# Mutating a minibinder against a YdhG-like protein

The target is a bacterial YdhG-like domain-containing protein.

Target sequence: MHSKPKTVDDYISNFEPEVQTKLKAIREIVLEEAPKASECISYEMPTYKLRGNLVHFGAFKKHIGLYPTPGGISEFAQELAMYTGAKGSVQFPLDEDLPLDLIRRIVRFRVAQANDDTGG

Starting binder sequence: QTFAERSQELVNRAFGLLKEYSEAGLLTDEEREALRSIADEPARDVEAANKAGKMNREAYDNIILAYEIFLDLLFHD

The two are predicted to dock like this:
């Protein structure tokens, strides 16, 4: 297990270059889609908040986990059906290319959902 | 079953799995420490939310998040 990182830069630096490239790609998508979100480390992984939890992601031995909350999973359930997942999470195998367009659409949906919650 | 009960059940499952795998010798010291740290955080969150009377859907969804991260670390292939 890695030491507890204090920043997303520290977190990413602990991985092999190929894994770092994938983590940076997801980070870039999140920063582009949610420029007002705060970036931190929670549950020992990259975390983004826009008034509440927006999305988490992290790398494991054989996959990258994306945690866009149960709403982010259920909205894209059909497109995520080919991946291992759970109520609030999905696993993307490290031996495959990341579905970056799908990840972007999931993050974009979560940003829209977070903005709509202020209207309540 | 209330959100508080569901949340506590997930925390209890995480600690139960941690105990089971530790006793079976299936975890390195580093793996055990990371899993405990990840389980401790939602346990504290459940306790705080219950004391504040704020164990709602959103708080429960956050516990689901933590539990699923725990499972990803535990069952890494």
């Amino acid at each position: 297990m890695h030491s507890k990182p204090k920043t997303v830069d520290d977190y990413i630096s602990n991985f092999e270059p190929e894994v770092q490239t994938k983590l940076k790609a997801i980070r870039e998508i999140v920063l582009e889609e949610a420029p007002k979100a705060s970036e931190c480390i929670s549950y020992e992984m990259p975390t983004y908040k826009l008034r509440g939890n927006l999305v988490h992601f992290g790398a494991f031995k054989k996959h990258i986990g994306l945690y866009p909350t149960p709403g982010g999973i259920s909205e894209f359930a059909q497109e995520l059906a080919m991946y291992t997942g759970a109520k609030g999470s999905v696993q993307f195998p490290l031996d495959e290319d990341l579905p970056l367009d799908l990840i972007r659409r999931i993050v974009r949906f979560r940003v829209a959902q977070a903005n709509d919650d202020t209207g309540g | 079953q209330t959100f508080a009960e569901r949340s506590q059940e997930l925390v209890n499952r995480a600690f139960g799995l941690l105990k089971e795998y530790s006793e079976a010798g299936l975890l390195t010291d580093e793996e055990r420490e990371a899993l405990r740290s990840i389980a401790d955080e939602p346990a504290r969150d459940v306790e705080a939310a219950n004391k504040a009377g704020k164990m709602n859907r959103e708080a429960y969804d956050n516990i689901i998040l933590a539990y699923e991260i725990f499972l990803d670390l535990l069952f890494h292939d």

All structures and binding effects here are computed predictions; nothing was measured.

## The edge of helix 2 and the face of helix 3

Round 1 tries Glu30Asp, which is predicted to be affinity-neutral. Binder Glu30, on helix 2, only grazes target Met1, and the shorter aspartate has no stable partner. Shortening such a peripheral acid seems to cost little. The starting design remains the current lead.

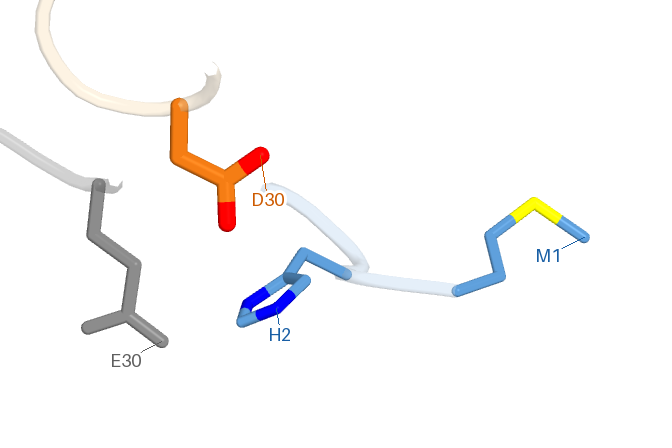
Glu30Asp, with the old side chain in gray, the new one in orange, and target Met1 and His2 in blue. Each close-up shows one of several predicted models, with close polar atoms joined by dashes; the description keeps to bonds found in a majority of the models.

Carrying Ile69Tyr in round 2, the binder is expected to bind like the current lead. The isoleucine, on helix 3, lies against target Tyr43, Met45 and Tyr67. Tyrosine keeps Met45 and Tyr67 but trades Tyr43 for Phe60. This largely aromatic patch apparently accepts a ring as readily as a branched chain, and Ile69 stays.

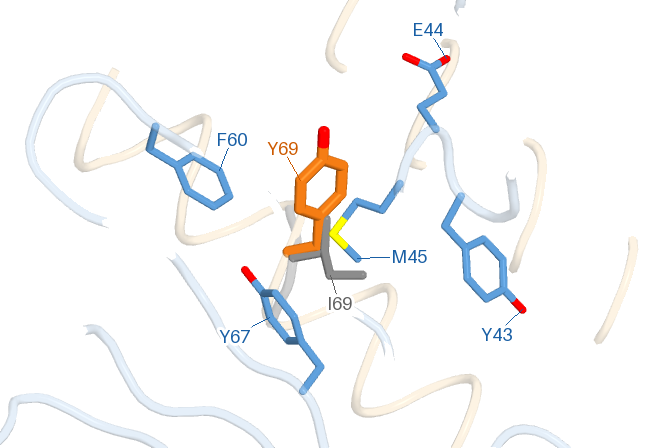
Ile69Tyr with target Tyr43, Met45, Phe60 and Tyr67.

In round 3, the predicted outcome of Glu68Arg is a loss of binding. Binder Glu68 rests against target Ala86, Gly88 and Ser89, hydrogen bonding to the backbone of Lys87, Gly88 and Ser89 and to the Ser89 side chain. The mutant cannot be placed reliably on the target. A carboxylate is well suited to accepting bonds from backbone NH groups, a job arginine presumably cannot take over. Glu68 is kept.

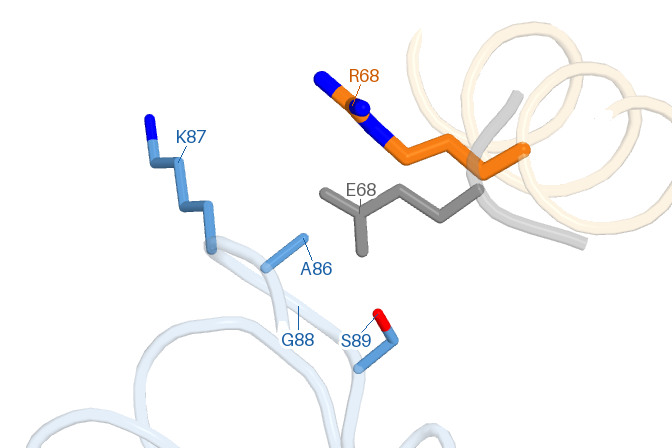
Glu68Arg with target Ala86, Lys87, Gly88 and Ser89.

Introduced in round 4, Ala66Lys severely impairs predicted binding and is dropped. Binder Ala66, on helix 3, sets its methyl group against target Tyr43, whereas the lysine variant has no dependable binding mode. One plausible cause is the cost of putting a charge into a sheltered, nonpolar contact.

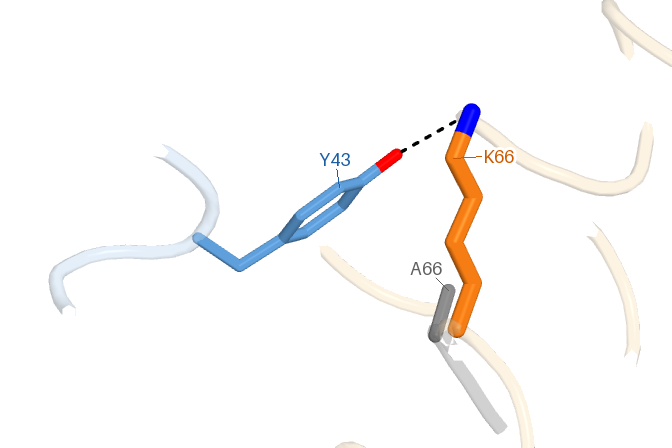
Ala66Lys beside target Tyr43.

Round 5 brings Tyr60Arg, classed as affinity-reducing in the prediction. Binder Tyr60, also on helix 3, just brushes target Lys87, and the arginine variant's placement is uncertain. So faint a contact hardly explains the loss, though repulsion from that lysine may contribute. The current lead is unchanged.

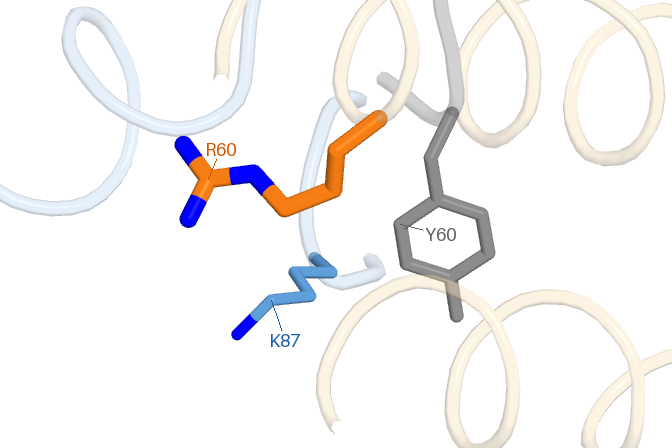
Tyr60Arg beside target Lys87.

## Around target Tyr43, Glu44 and Met45

With Leu73Phe in round 6, the binder is predicted to bind better than the current lead. Near the end of helix 3, the leucine touches target Met1 and Phe60; phenylalanine keeps Phe60 and reaches Glu44 and Met45 in place of Met1. Elsewhere, binder Ile38 gains target Glu44, binder Glu68 packs against target Lys87 and binder Ile69 gains target His56, while binder Leu65 loses target Tyr67. The benefit may lie in this wider repacking and need not depend on the ring itself. This variant becomes the current lead.

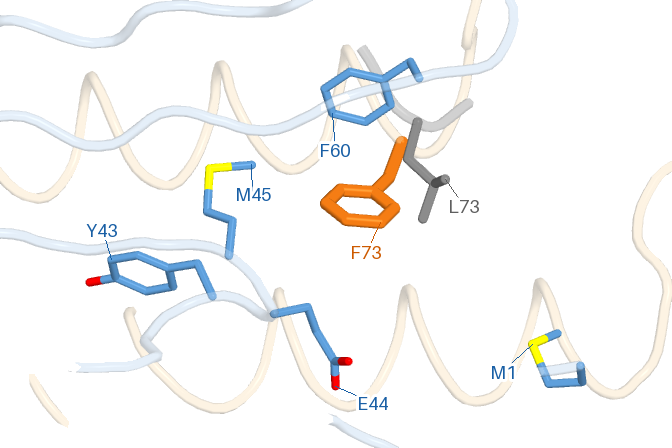
Leu73Phe with target Met1, Glu44, Met45 and Phe60.

For Ser37Gln in round 7, the computed outcome is essentially no change in binding. Binder Ser37, on helix 2, hydrogen bonds to target Glu44, while the longer glutamine bonds to target Lys4. Binder Asp77 also loses a bond to the backbone of target His63. It looks like a roughly even exchange of polar partners, and Ser37 stays.

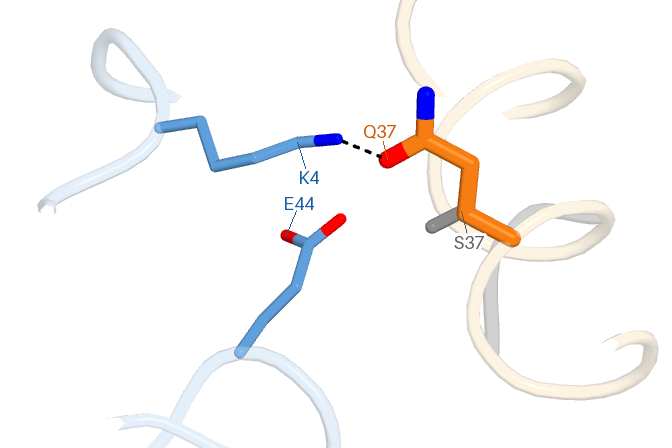
Ser37Gln with target Lys4 and Glu44.

When introduced in round 8, Ala66Tyr has little effect on modelled binding. Tyrosine meets target Tyr43 as alanine does, but the binder shifts. Its Asn12 and Phe15 now engage target Tyr43, and its Glu47 forms a salt bridge with target Lys87. In exchange, binder Ser37 and Ile38 lose target Glu44, and binder Glu41 loses its bond to the target Tyr43 backbone. Bulk can apparently be absorbed by moving, which suggests that lysine's problem here is its charge. Ala66 is retained.

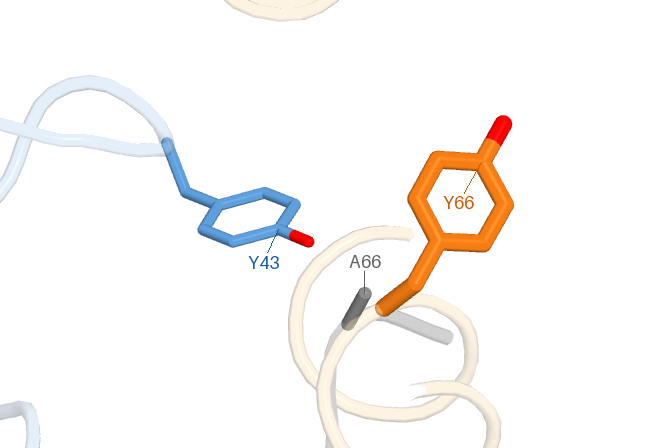
Ala66Tyr beside target Tyr43.

## The target segment from Ala86 to Ser89

Round 9 tests Glu68Trp, predicted to be strongly affinity-reducing. The glutamate's hydrogen bonds along target Lys87, Gly88 and Ser89 give way to a complex that cannot be modelled with confidence. An indole is bulky and has no oxygen to accept those bonds, so both shape and chemistry probably count against it. The mutation is discarded.

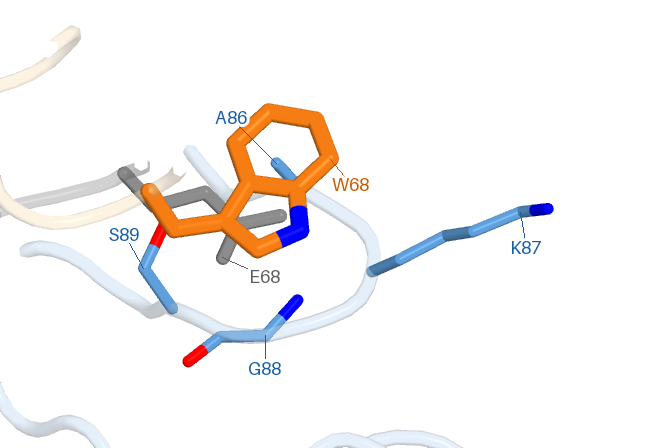
Glu68Trp with target Ala86 through Ser89.

Carrying Glu68Gln in round 10, the binder is expected to bind far worse than the current lead. Again, no reliable arrangement replaces the glutamate's hold on this segment. This is the most informative comparison at the position, because glutamine is nearly the same size but loses the charge and swaps an acceptor oxygen for a donor NH2. Together with arginine and tryptophan, it points to a need for the carboxylate itself. Glu68 stays.

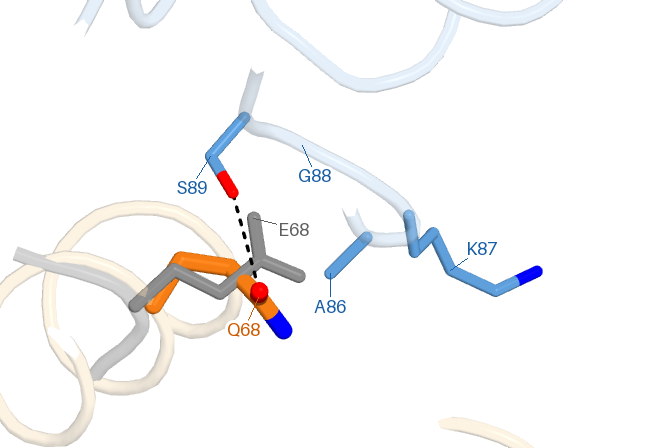
Glu68Gln with target Ala86, Lys87, Gly88 and Ser89.

## Helix 3 against the target's strands

In round 11, the predicted outcome of Phe73Val is about the same binding. Valine keeps target Phe60, gives up Glu44 and Met45, and picks up Met1. Those are the partners leucine has in the starting design, so the contacts alone do not explain why valine matches phenylalanine when leucine falls short. Phe73 remains in the current lead.

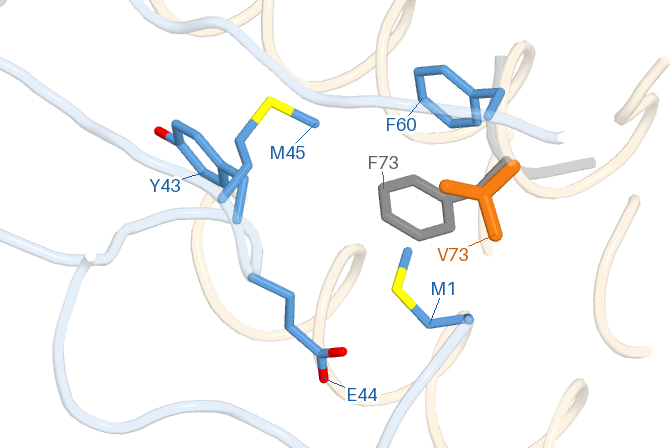
Phe73Val with target Met1, Glu44, Met45 and Phe60.

Introduced in round 12, Leu65Val greatly improves predicted binding. The leucine, on the binding face of helix 3, touches target His56 and Thr69, whereas valine touches only Thr69. No new contact accounts for the gain. Perhaps the shorter side chain relieves crowding and lets the helix sit more comfortably while keeping the site nonpolar. Val65 joins Phe73 in the current lead.

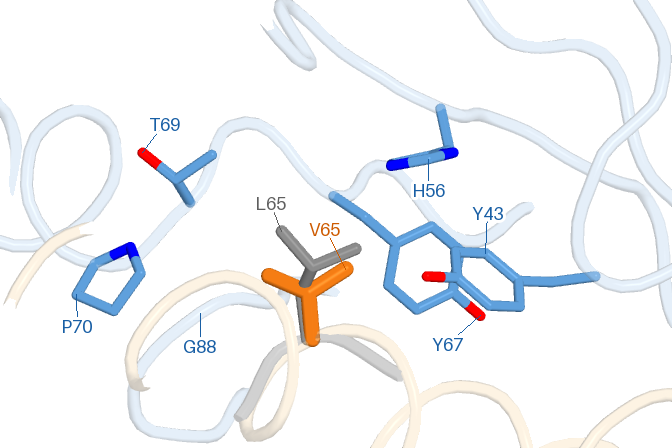
Leu65Val with target Tyr43, His56, Tyr67, Thr69, Pro70 and Gly88.

Round 13's mutation, Phe73Tyr, is computed to be affinity-neutral. The ring still lies against target Met45 and Phe60, and a hydrogen bond to the backbone of target Glu44 replaces packing against that residue. The bond may only repay the cost of taking the hydroxyl out of water. Phe73 is kept.

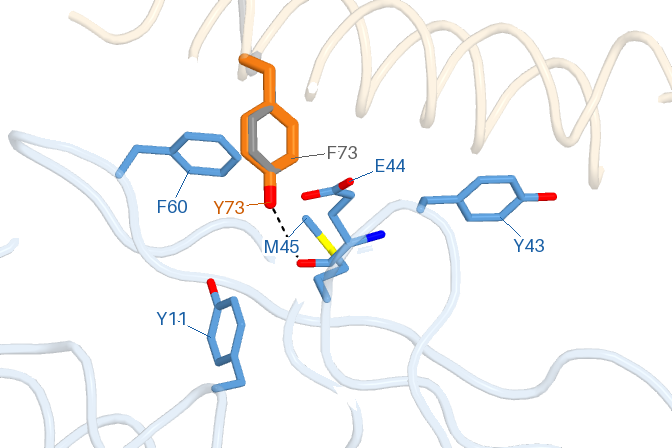
Phe73Tyr with target Glu44, Met45 and Phe60.

## Along helix 2

With Glu30Phe in round 14, the binder is predicted to bind much like the current lead. In this background, binder Glu30 hydrogen bonds to the backbone of target Met1. Phenylalanine leans on target His2 instead, and binder Asp72 loses its packing against target Tyr67. As with aspartate, changing this contact with the target's N-terminus seems to matter little, and Glu30 stays.

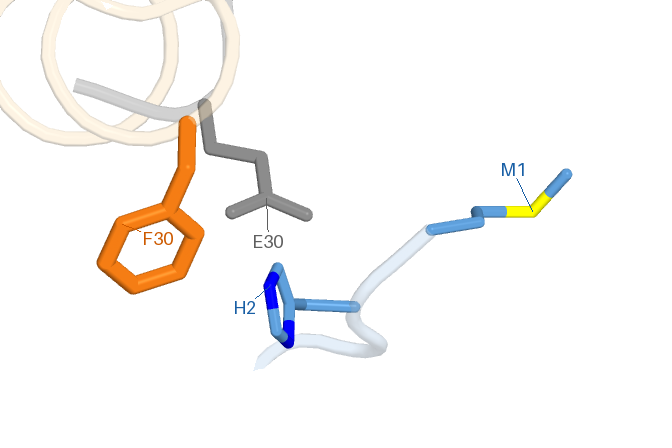
Glu30Phe with target Met1 and His2.

The modelled outcome of Ala34Gly in round 15 is no real change in binding. The alanine only skims target Glu44, and glycine is similarly marginal near target Met1 and Glu44. Binder Phe73 also loses touch with Glu44. The methyl group appears to contribute little, but removing it brings no advantage, so Ala34 remains.

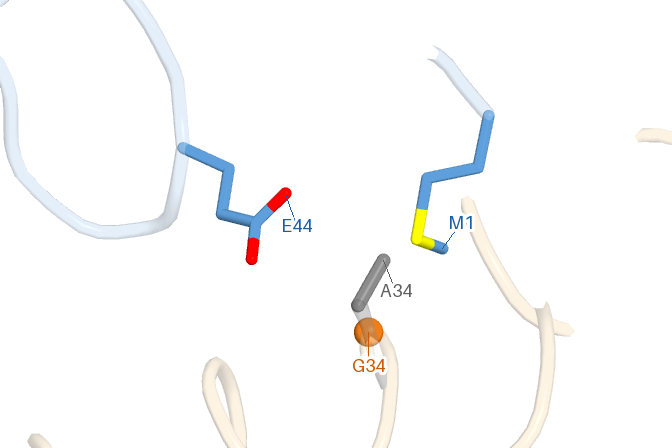
Ala34Gly with target Met1 and Glu44.

When introduced in round 16, Pro42Ala improves predicted binding. The proline rests against target Tyr43, which alanine hardly reaches. However, binder Ser37 now packs against target Glu44, and binder Glu41 gains a hydrogen bond to target Ser42. Proline lacks the backbone NH that a helix normally uses, so alanine may let helix 2 relax and present these neighbors better. Ala42 is carried forward with Val65 and Phe73.

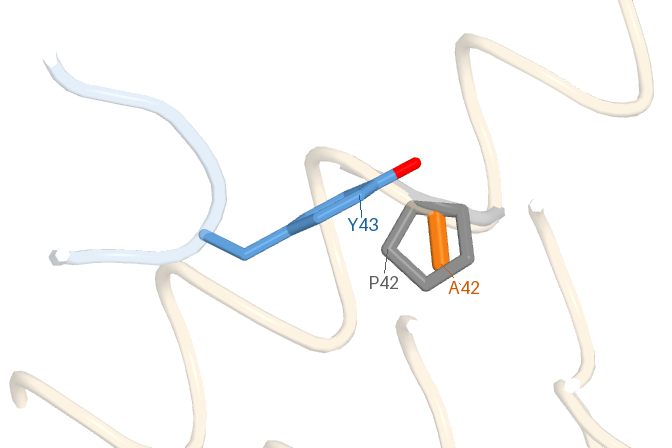
Pro42Ala beside target Tyr43.

## Charged side chains around the interface

Round 17 tries Asp72Glu, predicted to be affinity-neutral. Binder Asp72, on helix 3, lies against target Phe60 and hydrogen bonds to target Tyr67 and Gln91. The longer glutamate keeps Phe60 and Gln91 but trades the Tyr67 bond for packing and a bond with target His63. There seem to be polar partners within reach of either acid, and Asp72 stays.

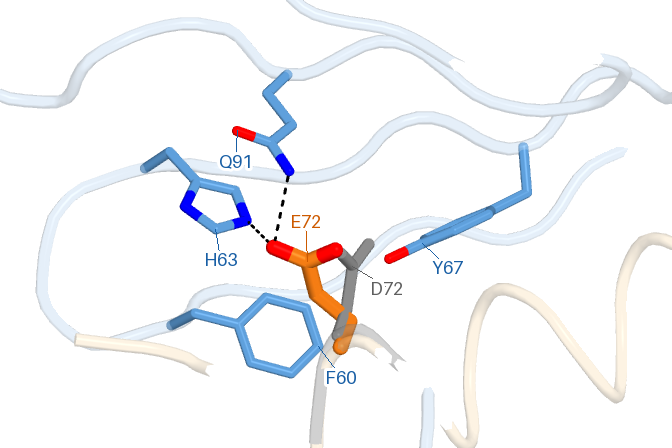
Asp72Glu with target Phe60, His63, Tyr67 and Gln91.

Carrying Glu58Leu in round 18, the binder is expected to bind far worse than the current lead. Binder Glu58, on helix 3, sits near the similarly charged target Asp117, which leucine scarcely contacts. Although that apparent repulsion goes, the binder shifts. Its Val11 and Asn12 move onto the target around Ser42 and Tyr43, while its Ser37 loses target Lys4 and Glu44. The loss may follow from this displacement, though the local contacts do not show what causes it. Glu58 is kept.

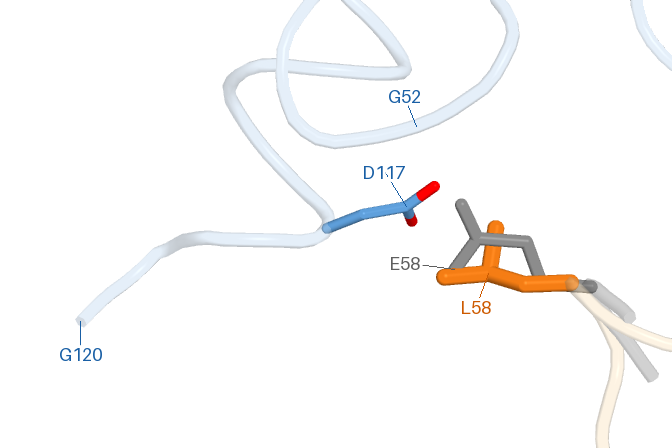
Glu58Leu with target Gly52, Asp117 and Gly120.

For Ala34Arg in round 19, the predicted outcome is roughly unchanged binding. Both side chains rest against target Glu44 from helix 2, and arginine forms no salt bridge despite its opposite charge. Binder Phe73 gains target Met45 while binder Ser37 loses its bond to target Lys4, changes that may offset each other. The mutation is not adopted.

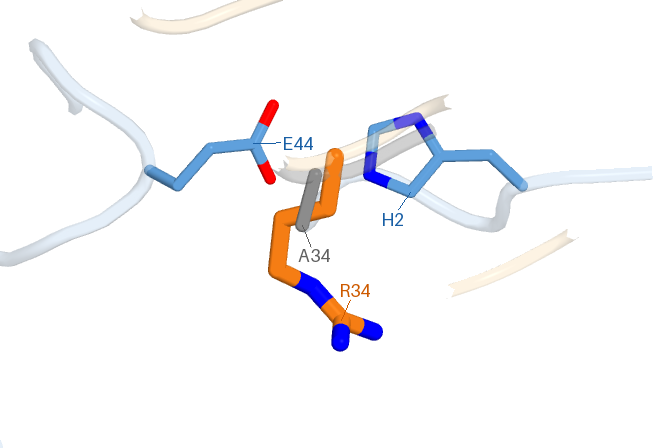
Ala34Arg with target His2 and Glu44.

## The whole interface

The best design overall combines Pro42Ala, Leu65Val and Leu73Phe, and is predicted to bind far better than the starting design. Its interface is modelled with confidence.

Final binder sequence: QTFAERSQELVNRAFGLLKEYSEAGLLTDEEREALRSIADEAARDVEAANKAGKMNREAYDNIIVAYEIFLDFLFHD

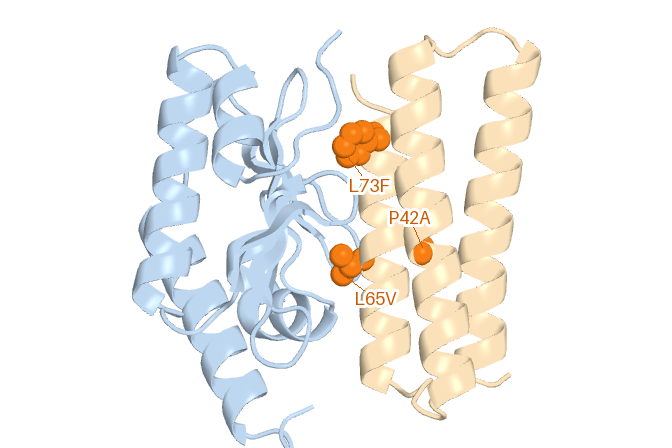
The final complex, with the target in pale blue, the binder in pale orange, and the side chains that differ from the start as orange spheres.

The predictions favor a binder anchored by helix 3. The clearest preference is for glutamate at binder position 68, bonding to the target backbone from Lys87 to Ser89; arginine, tryptophan and even glutamine all lower predicted binding. Around that anchor, they favor compact valine over leucine at 65, which ends up against target Tyr67 and Thr69, and an uncharged residue at 66, facing target Tyr43. Isoleucine or tyrosine serves at 69, and either acid at 72 reaches target Gln91. At 73, beside target Phe60, phenylalanine is preferred to leucine, with valine and tyrosine doing about as well as phenylalanine.

On helix 2, the predictions favor alanine over proline at 42, with binder Ser37, Ile38, Glu41 and Asp45 lining the target from Ser42 to Glu44. Binder positions 30, 34 and 37 tolerate the substitutions tried. Besides replacing Glu68, the changes to avoid for predicted binding are lysine at 66, arginine at 60 and leucine at 58, even though the original residues at 60 and 58 look dispensable from their contacts alone.